Interviewer: The target is a dUTPase-like domain-containing protein from Paenibacillus.

Its sequence is: MSVFRLEAAPYTKVDSRYIESVDLTVSNIGAEPYEMLIHGYKPEGVFHVGLIHVPVGAVMSIPGLMTQYSSFGLLLVTNYHTFHTTGITAHVKNHGAVVAVFTQEDFTRMH

The starting nanobody is: QVQLQESGGGLVQAGGSLRLSCAASGSIVSIILAGWYRQAPGKQRELVAHSFEDIGAQYADSVKGRFTISRDNAKNTVYLQMNSLKPEDTAVYYCNAFMLNGDKRMPQYWGQGTQVTVSS

This is the structural model for those sequences.
């Protein structure tokens, strides 16, 4: 099991004041398919809960996660040890334009 | 077959406390993401708290500082300690969890709910 978390707040490295939405891309560069739980949460509530299947060599797209300038968290959990085989790209957007890009190195690795 | 069973709900005076329990039973390897949700009559279900395995907890702003989520992995049980209860906390409380099962899949489970009623 692997756990990745990205958190955004005002006046932090991931500055939620400039983030209207997030587009996620998940890539499997390993030899085994896996499942990924994607959990998006804000103080106002959960804005995303999804379980996806990620085939070998696949690039999965989860666009349009609406965070609406609020503090938020993104939790990504896989059912296998995938720290070395999971690529993550988060394009954070404001008014339809990408204002920053975060990768798996920018997520806190937990467990 | 995995089941979640809530307990500990009831009627309490404003300012009082309750402790909710959520026991998981069946063929479980581990609890991954566990949470408490609540739904008041005529309202949408909302997140109250969620707990990640070994990383701490997150809370809705409306309960922060009053509620504490915890877990006992040996008992496959998740708790919600609710202090300083207000009438606005009146709702059905649901346990939710994603669990790693013996087949290495991560299905989601919901409990049946437990009623919490806070009187003035």
């Amino acid at each position: 099991m692997s756990v990745f978390r990205l958190e955004a707040a005002p006046y932090t490295k991931v500055d939620s004041r400039y983030i209207e939405s997030v587009d996620l891309t998940v890539s499997n560069i390993g030899a085994e398919p896996y499942e990924m739980l994607i959990h998006g949460y804000k103080p106002e509530g959960v804005f995303h809960v999804g379980l996806i299947h990620v085939p070998v060599g696949a690039v999965m797209s989860i666009p349009g996660l609406m965070t609406q300038y609020s503090s938020f968290g993104l939790l990504l959990v896989t059912n296998y040890h995938t720290f070395h085989t999971t690529g993550i790209t988060a394009h954070v957007k404001n008014h339809g334009a990408v204002v920053a890009v975060f990768t798996q190195e920018d997520f806190t690795r937990m467990h | 077959q995995v089941q979640l069973q809530e307990s500990g709900g009831g009627l309490v005076q404003a300012g009082g406390s309750l402790r909710l329990s959520c026991a998981a039973s069946g063929s479980i390897v581990s609890i991954i993401l566990a949470g408490w949700y609540r739904q008041a009559p005529g309202k949408q279900r909302e997140l109250v708290a969620h707990s990640f395995e070994d990383i701490g907890a997150q809370y809705a702003d409306s309960v922060k500082g009053r509620f504490t989520i915890s877990r006992d992995n040996a008992k496959n049980t998740v708790y919600l300690q609710m202090n300083s209860l207000k009438p606005e906390d009146t709702a059905v409380y649901y346990c939710n969890a994603f669990m790693l099962n013996g087949d290495k899949r991560m299905p989601q489970y919901w409990g049946q709910g437990t009623q919490v009623t806070v009187s003035s």

Designer: All the structures and outcomes here are a model's predictions, plausible but not measured.

Interviewer: Numbering each chain sequentially, the binder's F98, in CDR3, rests against target L37 and V49. Tell me whether F98Q affects binding.

Designer: It seems to: predicted binding weakens sharply, and no reliable bound arrangement emerges. Both target residues are nonpolar side chains on strands, so a polar amide is probably a poor substitute for the ring that covers them. The starting design stays.

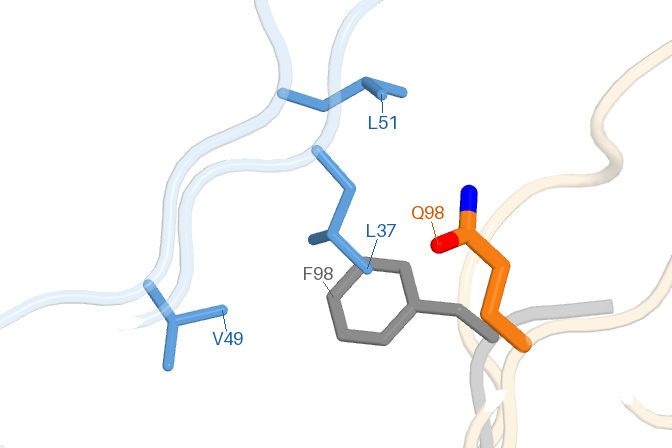
F98Q, laid onto the earlier pose, with the old side chain gray, the new one orange and target L37, V49 and L51 blue. The close-ups each come from a single predicted structure, whose polar contacts are dashed; the text goes by what most predictions agree on, which may be fewer bonds.

Interviewer: In CDR2, I55 touches target R5 and M110. Can I55Y be regarded as beneficial?

Designer: Yes, it is predicted to help. Tyrosine gives up R5 but keeps M110, and it both touches and hydrogen bonds to target H111. Binder H50 also picks up target V46. The longer reach and polar tip of tyrosine may suit this patch. This becomes the best design so far.

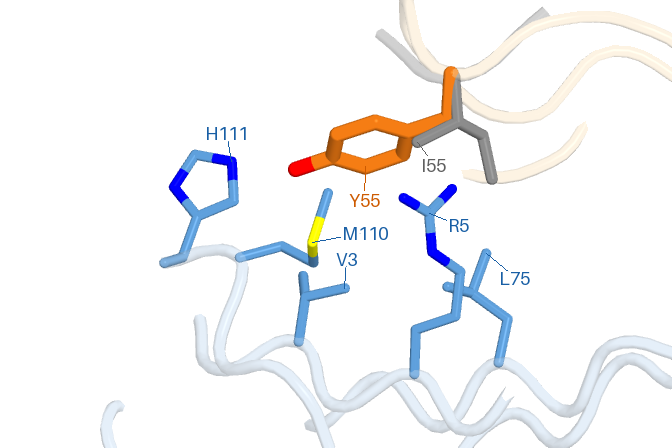
I55Y, with the old binder laid onto the new pose, near target V3, R5, L75, M110 and H111.

Interviewer: I32, in CDR1, contacts target M1 and V77. In CDR3, F98 covers target L37 and V49, and R105 forms a salt bridge with target E35. Do I32L, F98L and R105Q together make the binder stick better?

Designer: No, they make predicted binding much worse, leaving no trustworthy placement. Losing the ring or the charge pairing could be responsible, as could the altered branching at 32. None is kept.

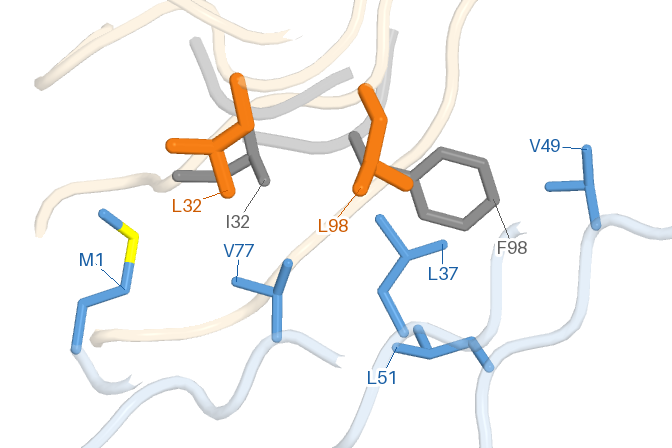
F98L and I32L beside target M1, L37, V49, L51 and V77.

Interviewer: The backbone of K104, in CDR3, hydrogen bonds to target N79. Judge the K104N variant: does binding drop?

Designer: No, it climbs in the model. Asparagine preserves that bond and adds one from its side chain to the backbone of N79, although binder Y55 loses its bond to target H111. The short amide probably fastens CDR3 to this target loop. K104N joins I55Y in the best design so far.

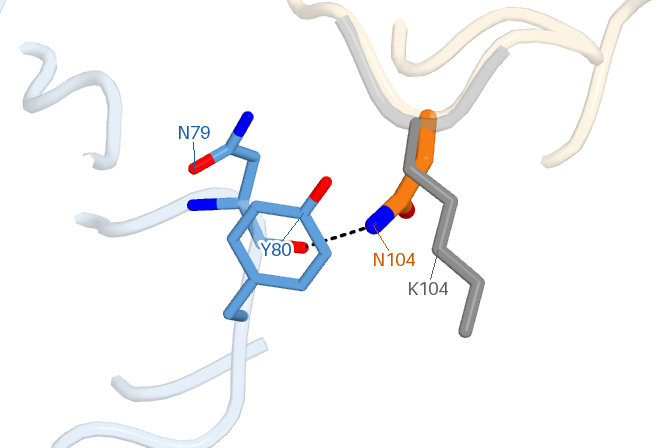
K104N beside target N79 and Y80.

Interviewer: L33, in CDR1, lies against target L37, H39 and V49. Binder F98 shares L37 and V49, while L100, in CDR3, touches target N79. Would a variant with L33V, F98L and L100F bind less well than the best design so far?

Designer: Yes, far less well, by prediction, and its position on the target is uncertain. Shrinking both residues over the same nonpolar patch may leave it underfilled, though the added bulk at 100 could also matter. All three swaps are dropped.

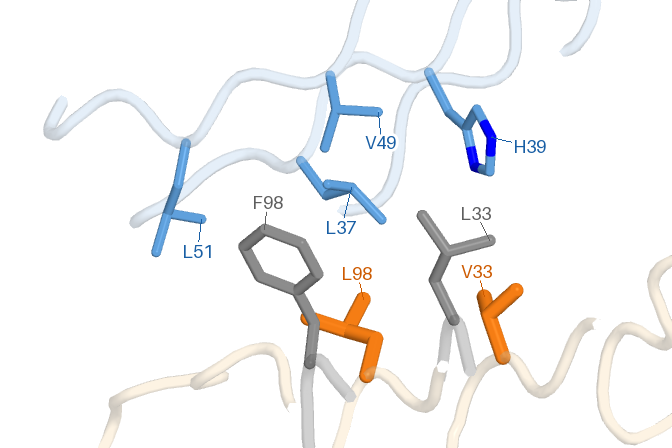
L33V and F98L beside target L37, H39, V49 and L51.

Interviewer: Take that same L33, on target L37, H39 and V49. Tell me whether L33F alone affects binding.

Designer: It seems to: modelled binding weakens greatly. Yet phenylalanine touches the same residues, while binder F98 gains target L51 and binder M106 gains packing against target E35. The contacts don't explain the loss; perhaps the rigid ring fits awkwardly. Leucine stays.

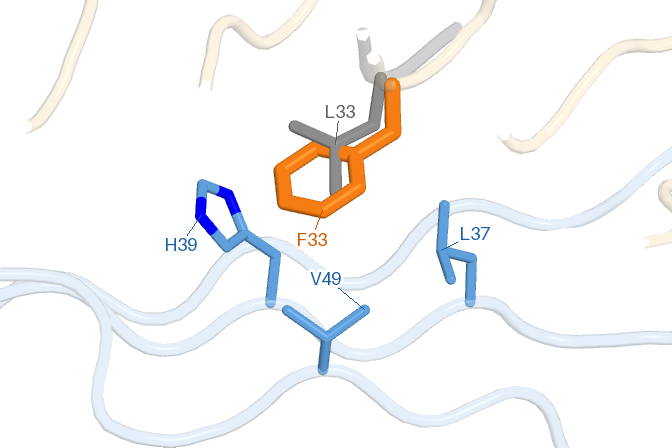
L33F beside target L37, H39 and V49.

Interviewer: Binder I32 meets target M1 and V77, binder L33 meets target L37, H39 and V49, and binder N104 bonds to target N79. Can I32L, L33N and N104F together be regarded as beneficial?

Designer: No, they are predicted to be very detrimental, with no dependable complex. Asparagine puts a polar group on a largely oily patch, and phenylalanine cannot make the side-chain bond at 104. Either could hurt, and I32L may contribute. The set is discarded.

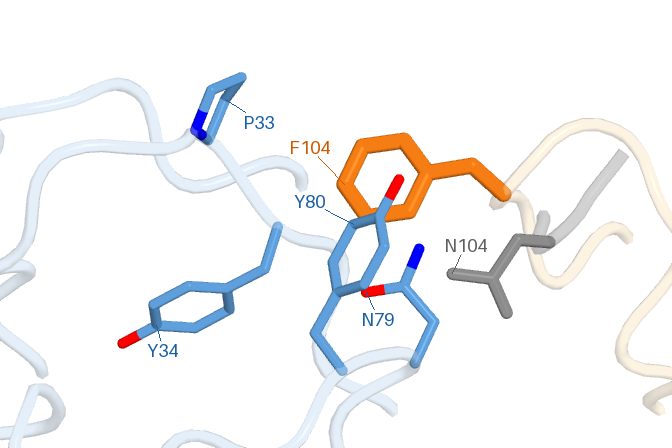
N104F, laid onto the earlier pose, near target P33, Y34, N79 and Y80.

Interviewer: H50, in CDR2, touches target V46, while binder L33 and F98 share target L37 and V49. Do L33Q, H50A and F98W make the binder stick better?

Designer: No, computed binding is far worse. Q33 retains only target H39, and A50 has no lasting contact, though W98 keeps the old partners and adds target L51. Contacts shift elsewhere too, with the binder's framework L47 leaving target V46. Thinner nonpolar coverage is a plausible cause, but tryptophan cannot be judged separately. Nothing carries forward.

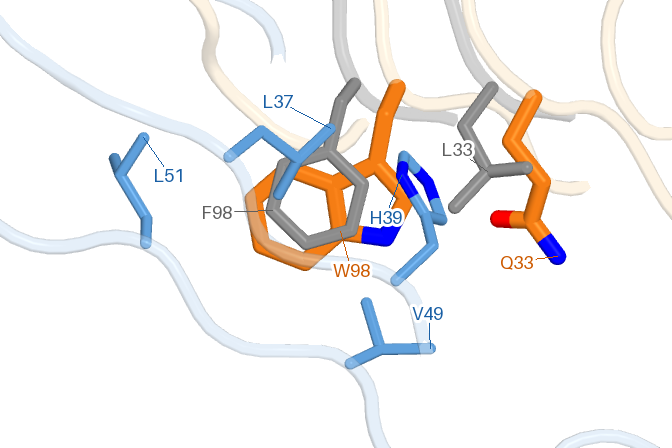
F98W and L33Q beside target L37, H39, V49 and L51.

Interviewer: Judge F98M, which replaces the ring lying on target L37 and V49: does binding drop?

Designer: Yes, it drops steeply in the prediction, and the binder has no convincing placement. Methionine is nonpolar too, so oiliness alone appears insufficient. The flat, rigid shape of phenylalanine probably matters, and F98 remains.

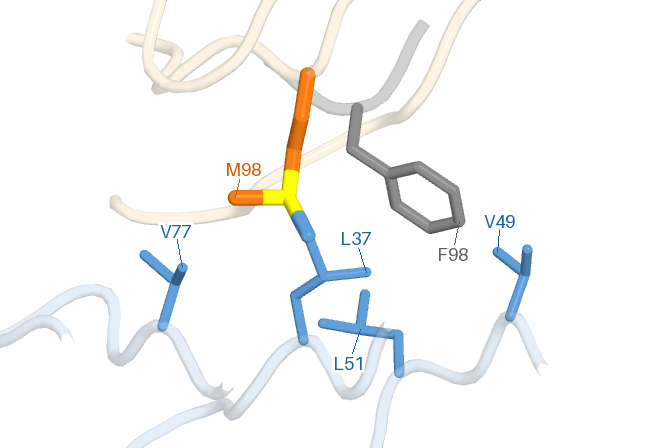
F98M beside target L37, V49, L51 and V77.

Interviewer: E53, in CDR2, only grazes target M1 and H111. Would the E53Y variant bind less well than the best design so far?

Designer: No, it is expected to bind about as well. Tyrosine settles against M1, and binder F98 gains target L51. Contact with the end of the target chain may be too peripheral to count for much, and the swap isn't kept.

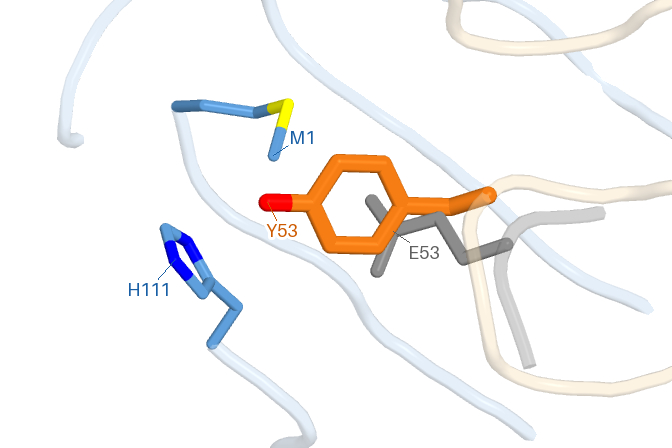
E53Y beside target M1 and H111.

Interviewer: In CDR3, F98 covers target L37 and V49, N104 bonds to target N79, and R105 pairs with target E35. Tell me whether F98S, N104Y and R105D together affect binding.

Designer: They seem to: predicted binding weakens severely, with no credible docking. Serine removes the ring, tyrosine replaces the bonding amide, and aspartate would bring a negative charge near E35. Any of these might contribute, and none is retained.

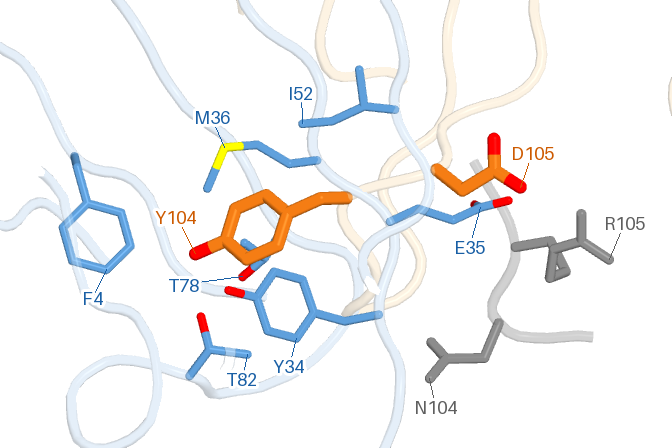
N104Y and R105D, laid onto the earlier pose, near target residues including Y34, E35, M36 and T78.

Interviewer: Binder N104 holds target N79 through both its backbone and its side chain. Can N104T be regarded as beneficial?

Designer: No, it is strongly detrimental in the model. Threonine keeps the backbone bond but loses the side-chain one, and among other shifts, binder I32 leaves target M1. Being small and polar seems not to be enough; asparagine's reach and geometry probably count. N104 stays.

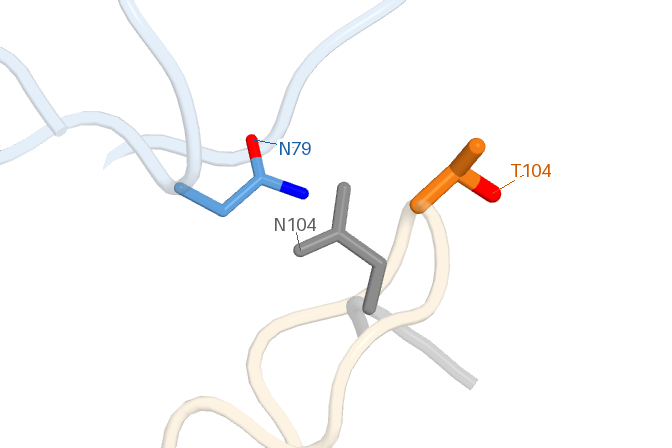
N104T, with the old binder laid onto the new pose, beside target N79.

Interviewer: Binder Y55 touches target M110, and binder N104 bonds to target N79. M106, in CDR3, lies against target L37, V77, T78 and N79, with a backbone bond to target E35. Do Y55I, N104R and M106L make the binder stick better?

Designer: No, they make expected binding much worse. I55 moves to target Y41, R104 touches target Y80 but lacks the side-chain bond to N79, and L106 keeps only the backbone bond. Undoing both earlier gains is a likely cause, though leucine's share is unknown. This variant is set aside.

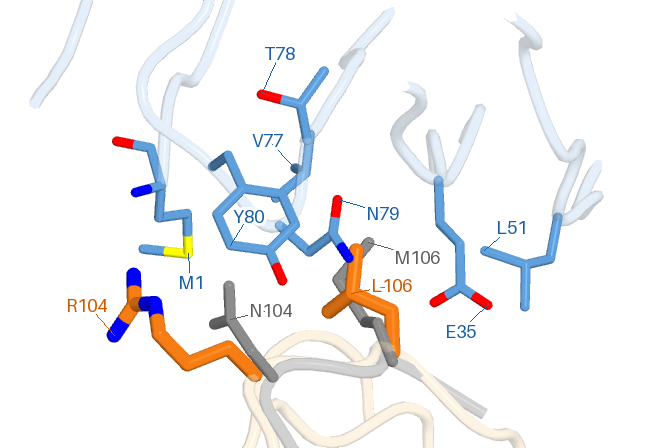
M106L and N104R near target residues including E35, V77, T78, N79 and Y80.

Interviewer: Q58, in CDR2, leans on target Y41. Judge the Q58T variant: does binding drop?

Designer: No, predicted binding holds steady. Threonine touches target G45 and V46 instead, and binder F98 gains target L51. It looks like an even trade of contacts, so Q58 is retained.

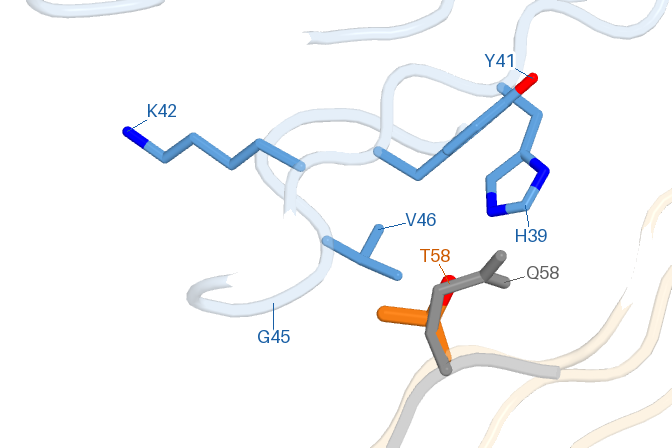
Q58T beside target H39, Y41, K42, G45 and V46.

Interviewer: Binder Q58 meets target Y41, binder L100 meets target N79, and binder M106 spans target E35, L37 and V77 through N79. Would Q58G, L100K and M106W give weaker binding than the best design so far?

Designer: Yes, far weaker in the model, with no clear binding arrangement. Tryptophan may be too bulky, but glycine also removes a side chain and lysine introduces a charge, so the cause is unresolved. These swaps are left behind.

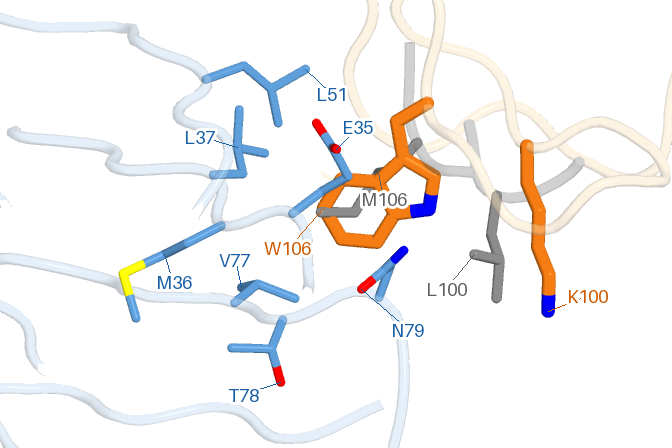
M106W and L100K near target residues including E35, L37, V77, T78 and N79.

Interviewer: Within CDR3, M99 has no stable target contact and P107 just brushes target L51. Binder M106 has its backbone bond to target E35 and rests on target L37, V77, T78 and N79. Tell me whether M99I, M106L and P107A together affect binding.

Designer: They seem to: predicted binding improves. I99 still makes no lasting contact, and A107 still only brushes L51. L106 trades methionine's contacts, including the backbone bond, for L51, which binder F98 also reaches. Binder R105 stops packing against E35.

These contacts don't readily explain the gain. The swaps may reshape the loop together, and since M106L also appears in a much poorer variant, no single swap earns the credit. All three enter the best design so far.

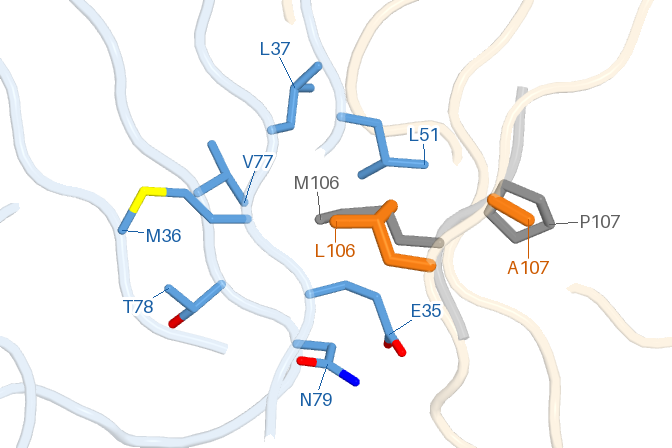
M106L and P107A near target residues including E35, L37, L51, V77 and N79.

Interviewer: Binder L100 rests against target N79. Can L100S be regarded as beneficial?

Designer: No, it is predicted to be detrimental. Serine makes no persistent contact, and binder H50 loses target V46, although binder F52 and Y55 gain target H39 and V3, respectively. Leucine's bulk probably helps seat CDR3 against the target loop, and it stays.

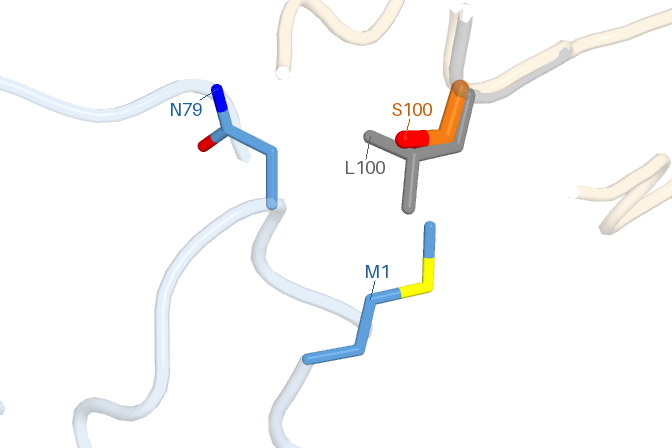
L100S beside target M1 and N79.

Interviewer: D54, in CDR2, has no consistent contact with the target at this stage. Does D54G make the binder stick better?

Designer: No, computed binding stays roughly where it was. Glycine also makes no regular contact, while binder Y55 picks up target L75. The side chain at 54 seems to contribute little, and the swap isn't adopted.

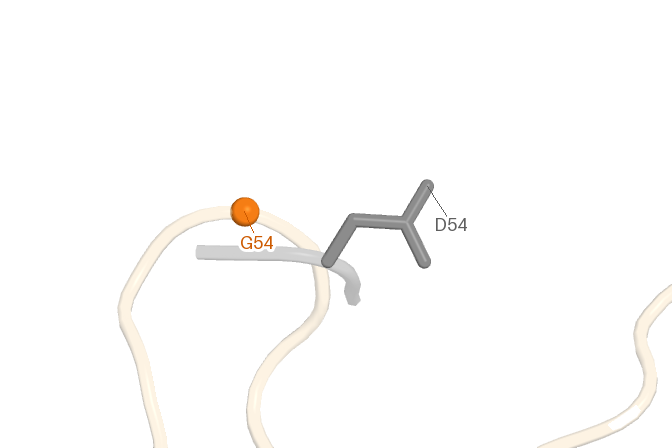
D54G, with no target residue close enough to be drawn.

Interviewer: Which design comes out best overall?

Designer: The one carrying I55Y, M99I, K104N, M106L and P107A. It is predicted to bind far better than the start, with moderate confidence in the modelled interface.

Its sequence is: QVQLQESGGGLVQAGGSLRLSCAASGSIVSIILAGWYRQAPGKQRELVAHSFEDYGAQYADSVKGRFTISRDNAKNTVYLQMNSLKPEDTAVYYCNAFILNGDNRLAQYWGQGTQVTVSS

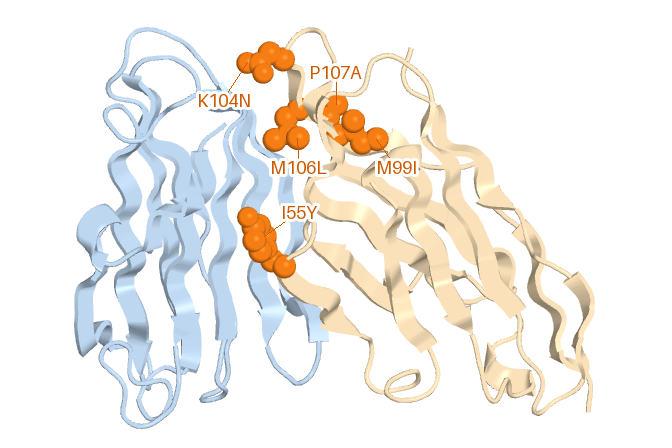
The whole final complex, with the target pale blue, the binder pale orange and side chains that differ from the start as orange spheres.

Interviewer: What does this target want from a binder?

Designer: The predictions favor closely fitted nonpolar coverage of its strands. Binder L33 and F98 share target L37 and V49, while binder I32 and F52 cover the area around target V77, and binder L47 and H50 meet target V46. Shape appears to matter as much as oiliness, with leucine preferred at 33 and phenylalanine at 98.

Around that core, they favor tyrosine at binder position 55, against target M110 and H111. At the target's N79 loop, they favor leucine at 100 for packing and asparagine at 104 for hydrogen bonding to the backbone. Binder I99, L106 and A107 are favored as a set, with L106 on target L51. Positions 53, 54 and 58 tolerate the single swaps tried, without benefit.

The predictions argue against glutamine or methionine at 98, phenylalanine at 33, threonine at 104 and serine at 100. Polar residues at 33 and removal of the positive charge at 105 also look risky, though that evidence comes only from combined swaps.